Designing a minibinder against a DUF3126 domain-containing protein

A binder that lies across exposed β-strands has to cover nonpolar side chains while accommodating the backbone groups and charges among them. That is the problem at this site on a DUF3126 domain-containing protein from Rhodospirillales, where strands and neighbouring loops mix hydrophobic, polar and acidic residues. All structures and binding effects described here come from computation rather than measurement.

Target sequence: MTPNEIARVQDYLRRTFGNDRITIVPPPKRGAPIEMLIGDEFIGVVHRDEDEGEVSYDLHITILSEDLPPASAVPAGGAPKAKPTR

The starting design is a helical minibinder of 94 residues: SPRFKGAEGLREAIARGSTEDIRSALSELYYEAQVLLLDPSLTSEARSVITRIIRTIKEMFPLARPGEPLALEEIRRYFRELRRDMAEALRMLQ

Predicted complex (target, then binder):
Amino acid sequence: MTPNEIARVQDYLRRTFGNDRITIVPPPKRGAPIEMLIGDEFIGVVHRDEDEGEVSYDLHITILSEDLPPASAVPAGGAPKAKPTR
Amino acid sequence: SPRFKGAEGLREAIARGSTEDIRSALSELYYEAQVLLLDPSLTSEARSVITRIIRTIKEMFPLARPGEPLALEEIRRYFRELRRDMAEALRMLQ
């Protein structure tokens, strides 16, 4: 991604998520994946995809199950078509 | 395309002691690992190893914060674990 693209993606994400602490970090080499931060915390990466001249930007974030809050939400028992995913 | 291309870059970045290059190589490996997780044909064993790779990468970013001293000893320890897991994952994906 070019520096101009990085700045525009950062502005889009800040506006869309309502979070001015989102930062898109320019890579040291052109073409490398772009780091996404909130404050100083690594959240994920942005990857520019181009297919048949159409450009899109993919935001890749892996949410590890160990980082989720406890499953203190309501037990799902009795739901007619509840399909717990493990 | 080659799998885990970021591994060579990470090794070189660690040898140079470059915070920026380390983070860039980690970002490349993170992306590569996530692409592998999108394969619906992964065995549960392969998925588990690739998930461990992602966790290791996420734990390495705080060790290479911009403007802070690199925790090189700890980064090298994580890198050895990462190389082992990447080799294991590649054997499973053959």
């Amino acid at each position: 991604m070019t520096p101009n693209e990085i700045a525009r993606v950062q502005d889009y994400l800040r506006r869309t998520f309502g979070n001015d602490r989102i930062t898109i970090v320019p890579p040291p080499k052109r073409g490398a994946p772009i780091e996404m931060l909130i404050g100083d915390e690594f959240i994920g990466v942005v990857h520019r995809d181009e297919d048949e001249g159409e450009v899109s930007y993919d935001l890749h974030i892996t949410i590890l199950s160990e980082d989720l809050p406890p499953a203190s939400a309501v037990p799902a028992g009795g739901a007619p078509k509840a399909k717990p995913t493990r | 395309s080659p799998r885990f291309k970021g591994a060579e870059g990470l090794r070189e970045a660690i040898a140079r002691g470059s915070t920026e290059d380390i983070r860039s190589a980690l970002s490349e490996l993170y992306y590569e690992a996530q692409v592998l997780l999108l394969d619906p044909s992964l065995t549960s064993e392969a998925r588990s190893v690739i998930t461990r790779i992602i966790r290791t990468i996420k734990e390495m970013f705080p060790l290479a914060r911009p403007g802070e001293p690199l925790a090189l000893e700890e980064i090298r320890r994580y890198f050895r674990e990462l190389r082992r897991d990447m080799a294991e994952a590649l054997r499973m994906l053959q």

The binder meets the target mainly through helices 2 and 3. Each trial makes one substitution in the template, meaning the best binder so far, and is compared with it.

Trial 1. What does S27Y, in helix 2, do to the starting design?

Result: Predicted affinity falls sharply. Serine only grazes target P33, E35, F42 and V45, and with tyrosine the model cannot place the binder reliably. The space among these residues is probably too tight for an aromatic ring.

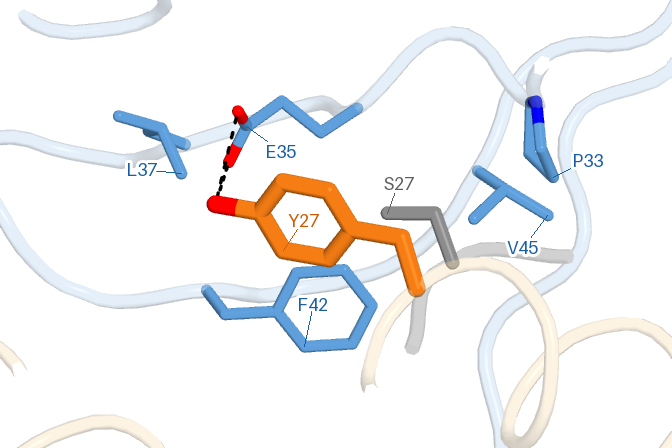
S27Y, with the old side chain in gray, the new one in orange, and target P33, E35, L37, F42 and V45 in blue. Only one of the repeated predictions is pictured each time, with dashes for its possible hydrogen bonds; the description keeps to bonds found in a majority of the models.

Trial 2. How does Q34F, further along helix 2, fare?

Result: It scores level with the template and is not kept. Glutamine rests against target H60 and hydrogen-bonds to T62, while phenylalanine retains only the H60 contact. Packing by the ring may make up for the missing bond.

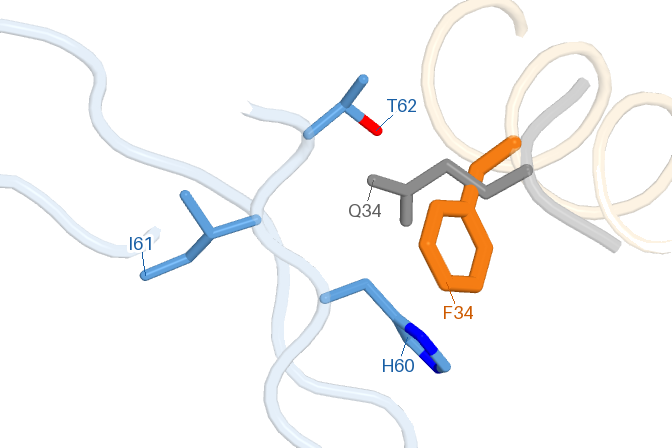
Q34F beside target H60, I61 and T62.

Trial 3. What follows from S27V in helix 2?

Result: The modelled interaction gets stronger. Valine settles against target P33, E35 and V45, which serine hardly reaches, although binder E20 loses its contact with target P28. A compact nonpolar group seems to suit this largely hydrophobic spot better than a hydroxyl. S27V joins the template.

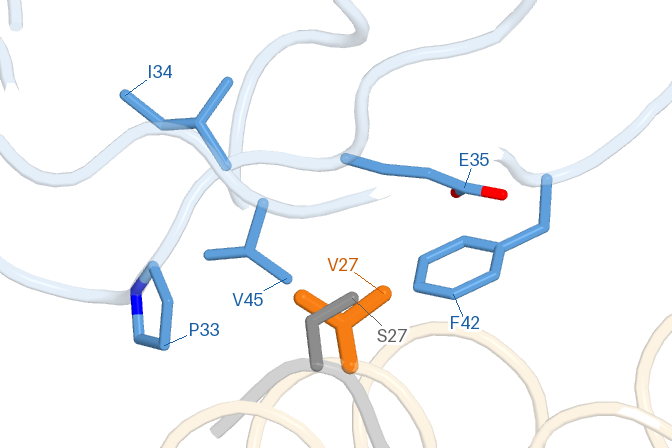
S27V among target P33, I34, E35, F42 and V45.

Trial 4. What happens with F61Q, an amide in place of a ring in helix 3?

Result: The variant is far less likely to bind, by the model. Phenylalanine lies against target F42, whereas glutamine leaves the complex without a dependable predicted arrangement. A polar amide is presumably a poor cover for that aromatic surface.

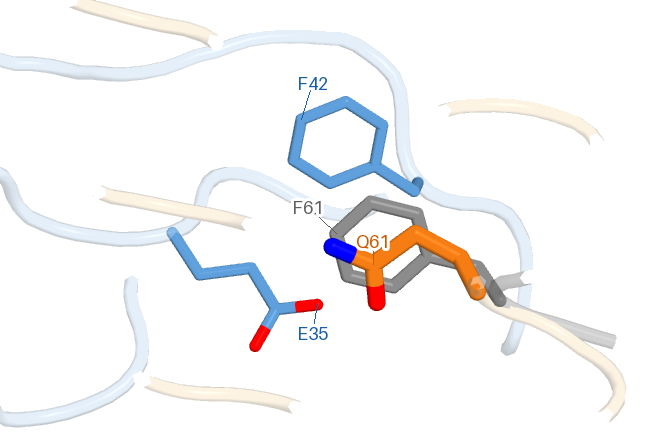
F61Q with target E35 and F42.

Trial 5. How does Y30W, in helix 2, compare with the template?

Result: It scores below the template. Tyrosine covers target F42, G44 and V45 and hydrogen-bonds to the backbone of T62. Tryptophan touches F42, V45 and T62 but gives up that bond and the G44 contact, and binder R65 loses its hydrogen bond to the target D40 backbone. The larger ring apparently cannot reproduce tyrosine's pairing of fit and polar contact.

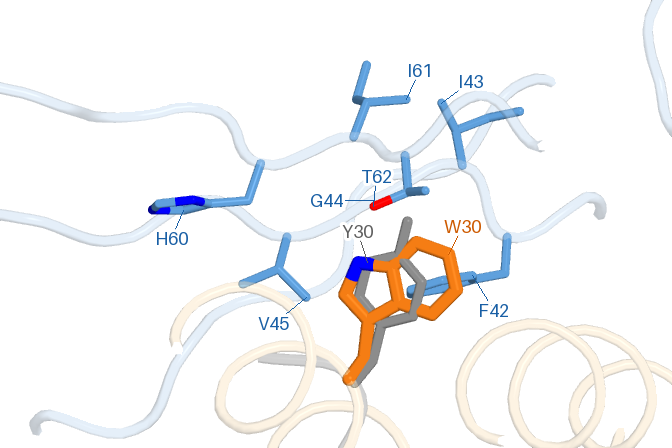
Y30W with target F42, G44, V45, H60 and T62.

Trial 6. Does shortening a helix 2 side chain with Q34N change anything?

Result: Predicted affinity rises, and Q34N is carried forward with S27V. Like glutamine, asparagine lies against target H60 and hydrogen-bonds to T62, so the contacts do not explain the gain. One possibility is that a shorter side chain gives up less freedom to make the same bond.

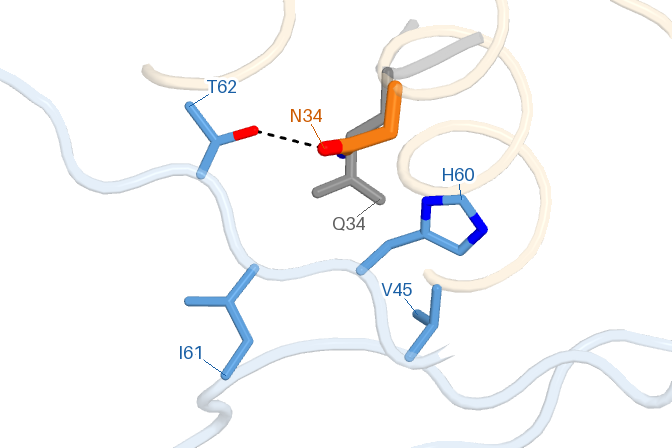
Q34N near target V45, H60, I61 and T62.

Trial 7. What is the effect of G9D in helix 1?

Result: The substitution is predicted to be harmless but brings no gain, and the template keeps glycine. G9 has no lasting contact with the target, and aspartate merely brushes target K29. The opposite charges form no salt bridge in the model.

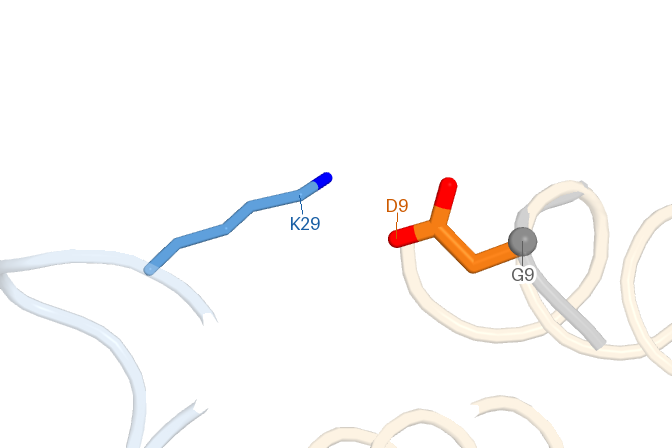
G9D and target K29.

Trial 8. How does helix 3 take the branched side chain of F61I?

Result: Predicted affinity holds steady, and F61 stays. Isoleucine meets target F42 as phenylalanine does. Elsewhere, binder R23 gains packing against target E35, while binder V27 loses it against target V45. Set beside F61Q, this suggests that hydrophobic character matters more here than aromaticity.

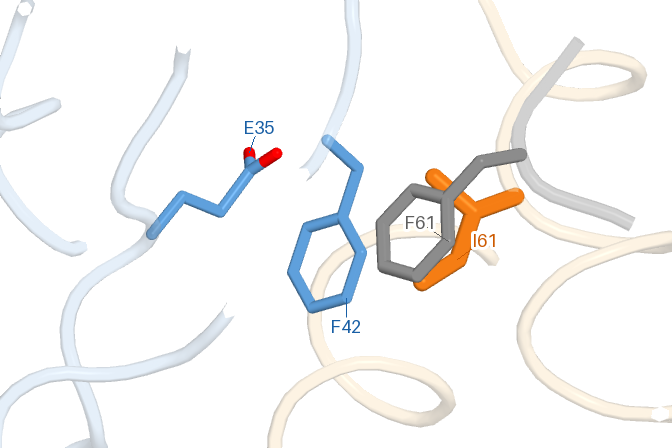
F61I beside target E35 and F42.

Trial 9. What does V27Y do in helix 2?

Result: The modelled interaction gets much weaker. Valine fits against target P33, E35 and V45, but the tyrosine variant has no trustworthy bound position. This repeats the outcome of S27Y in a different template and again points to crowding.

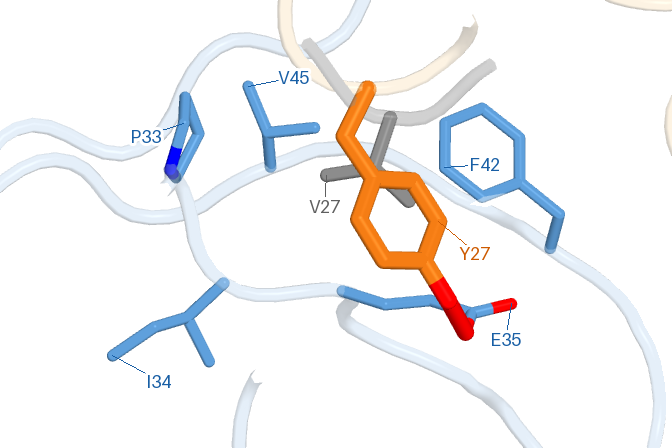
V27Y among target P33, I34, E35, F42 and V45.

Trial 10. What comes of R55V, which removes a positive charge from helix 3?

Result: It is predicted to be harmful. Arginine runs alongside target L64 and E66 and forms a salt bridge with E66. Valine keeps only the L64 contact, so the likely cost is the reach and charge needed to engage the glutamate.

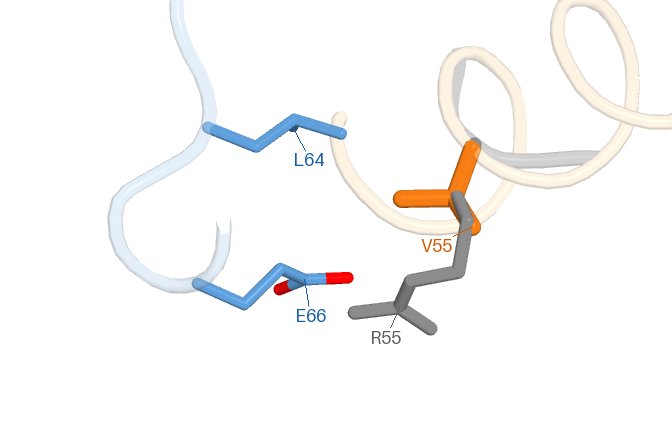
R55V with target L64 and E66.

Trial 11. Where does V27A, a smaller side chain in helix 2, rank?

Result: It is about even with the template, which retains valine. Alanine only skims target P33, E35 and V45, where valine sits snugly, but binder R23 and F61 gain packing against target E35 and may compensate. Being small and nonpolar appears to count for more here than filling the space completely.

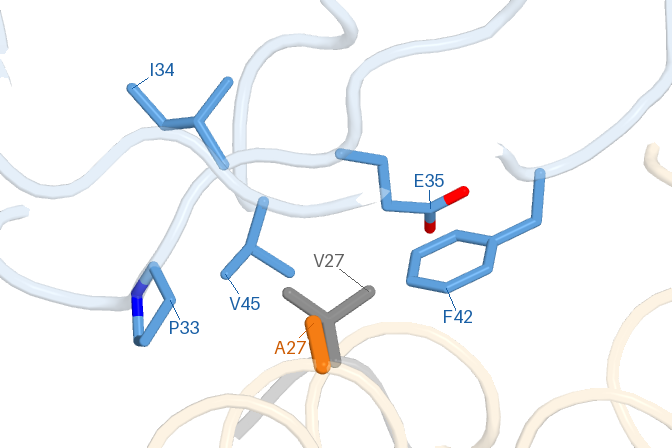
V27A with target P33, I34, E35, F42 and V45.

Trial 12. How does Y31H, exchanging one ring for another in helix 2, turn out?

Result: Predicted affinity falls. Tyrosine spans target P33, V45, H47 and H60 and hydrogen-bonds to H47. Histidine reaches just P33 and H47, without the bond, and a new contact between binder K58 and target L64 does not make up the difference. The smaller ring probably covers too little of this patch.

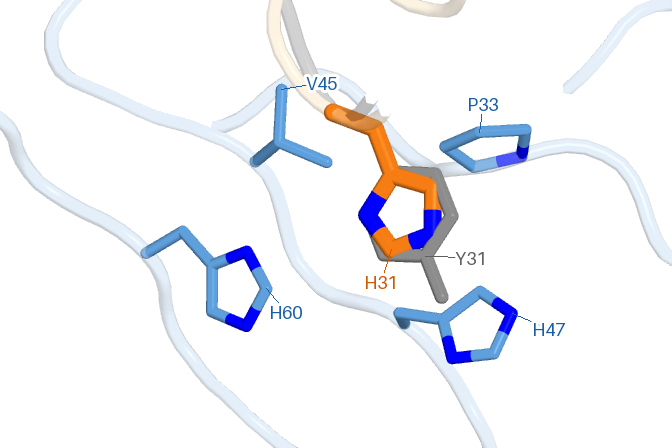
Y31H facing target P33, V45, H47 and H60.

Trial 13. What about Y31L, an aliphatic residue at the same position?

Result: By the model, this variant is less likely to bind. Leucine preserves tyrosine's packing with target P33, H47 and H60 but loses V45 and the hydrogen bond to H47, while binder Y30 picks up target H60. Histidine shares both losses, so either or both may underlie the preference for tyrosine.

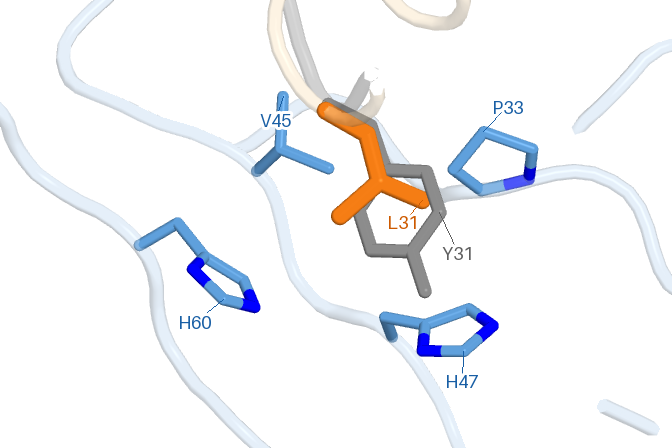
Y31L facing target P33, V45, H47 and H60.

Trial 14. How does the design respond to T51L in helix 3?

Result: It scores above the template, and T51L is adopted alongside S27V and Q34N. Threonine makes glancing contact with target L64, and leucine is in similarly light touch with both T62 and L64. Extra nonpolar surface near L64 may help, as may leucine's greater tendency to form a helix, but such faint contacts leave the cause open.

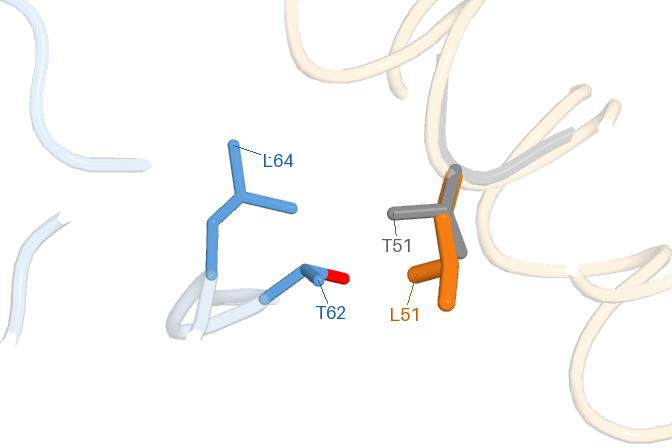
T51L near target T62 and L64.

Trial 15. What does K58Q, a neutral residue in place of a charged one in helix 3, bring?

Result: The modelled interaction is about as strong as before, and lysine remains. Its salt bridge with target D67 gives way to a hydrogen bond from glutamine to the target T62 backbone. One polar contact plausibly stands in for the other.

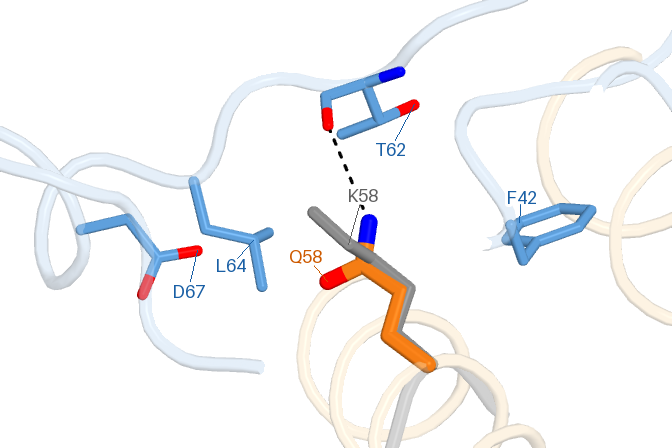
K58Q with target F42, T62, L64 and D67.

Trial 16. Does E20A, in helix 2, shift the prediction?

Result: Predicted affinity is essentially unchanged, so the template is too. Neither glutamate in this template nor its alanine replacement holds a persistent contact with the target, which probably explains the indifference.

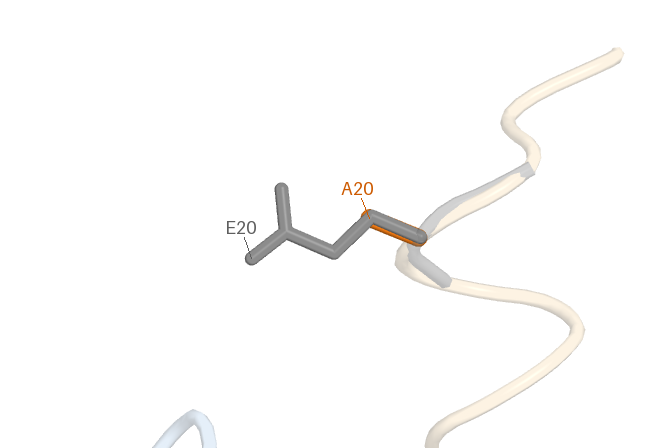
E20A, with no target residue close enough to be drawn.

Trial 17. How does F61M, a flexible side chain in helix 3, perform?

Result: It scores on a par with the template and is not adopted. Methionine takes over phenylalanine's contact with target F42. Together with isoleucine and glutamine, it supports the inference that this position accepts several shapes provided they are hydrophobic.

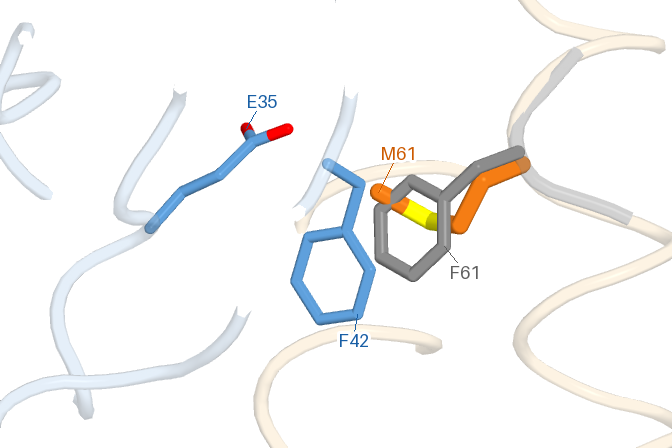
F61M next to target E35 and F42.

Trial 18. What is the outcome of R65P, in the loop after helix 3?

Result: The change is predicted to be harmless, though without benefit, and arginine stays. R65 forms salt bridges with target D40 and E41 and a hydrogen bond to the D40 backbone, while proline makes no sustained contact. The contacts alone do not account for the tie. Charge pairs at an interface rim may add little because water competes for them.

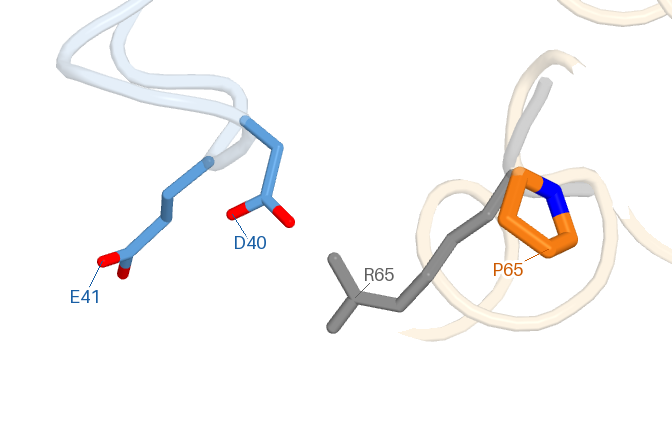
R65P beside target D40 and E41.

Trial 19. What happens when V27H places an imidazole ring in helix 2?

Result: The variant scores far below the template and is set aside. Valine nestles against target P33, E35 and V45, whereas histidine yields no convincing model of the complex. Bulk is the likely problem, as with tyrosine, and polarity may add to it.

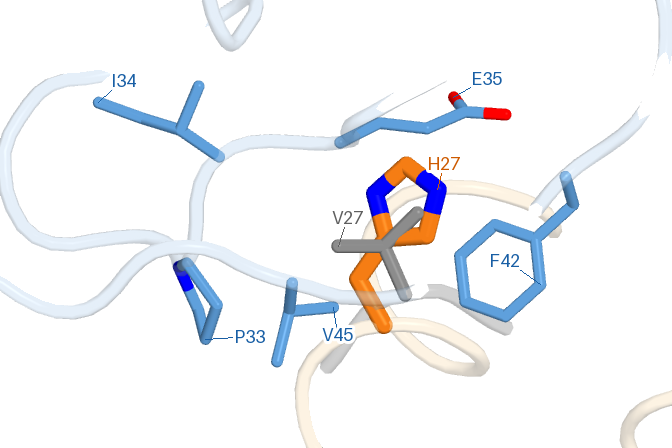
V27H among target P33, I34, E35, F42 and V45.

The best design overall carries S27V, Q34N and T51L. It scores far above the starting design, and its interface is predicted with confidence.

Final sequence: SPRFKGAEGLREAIARGSTEDIRSALVELYYEANVLLLDPSLTSEARSVILRIIRTIKEMFPLARPGEPLALEEIRRYFRELRRDMAEALRMLQ

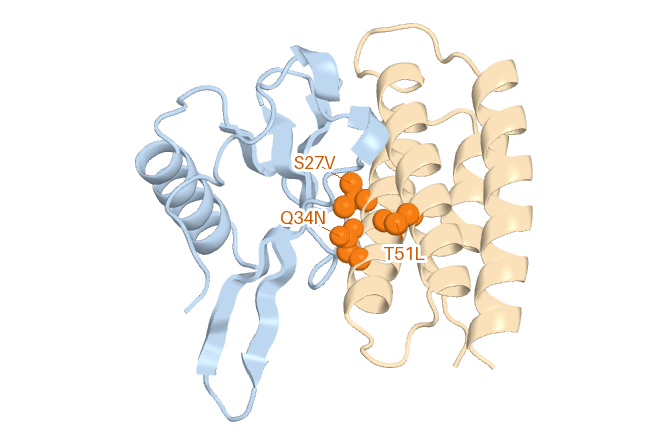
The final complex, with the target in pale blue, the binder in pale orange, and the side chains from S27V, Q34N and T51L as orange spheres.

The predictions favor a binder whose helix 2 covers the target surface around P33, F42 and V45. Binder position 27 calls for a small nonpolar residue, valine or alanine. Tyrosine is preferred over the alternatives tried at binder positions 30 and 31, where it combines broad packing with hydrogen bonds to the target T62 backbone and to target H47, respectively. At binder position 34, facing target H60 and T62, the short amide of asparagine does best.

On helix 3, the predictions favor leucine over threonine at position 51, arginine at 55 to pair with target E66, and a hydrophobic residue at 61 to cover target F42, whether phenylalanine, isoleucine or methionine. Binder positions 9, 20, 58 and 65 each tolerate the one substitution tried. The changes most to be avoided are a bulky ring at binder position 27 and a polar amide at 61, followed by those that sacrifice the contacts of either tyrosine or the salt bridge to target E66.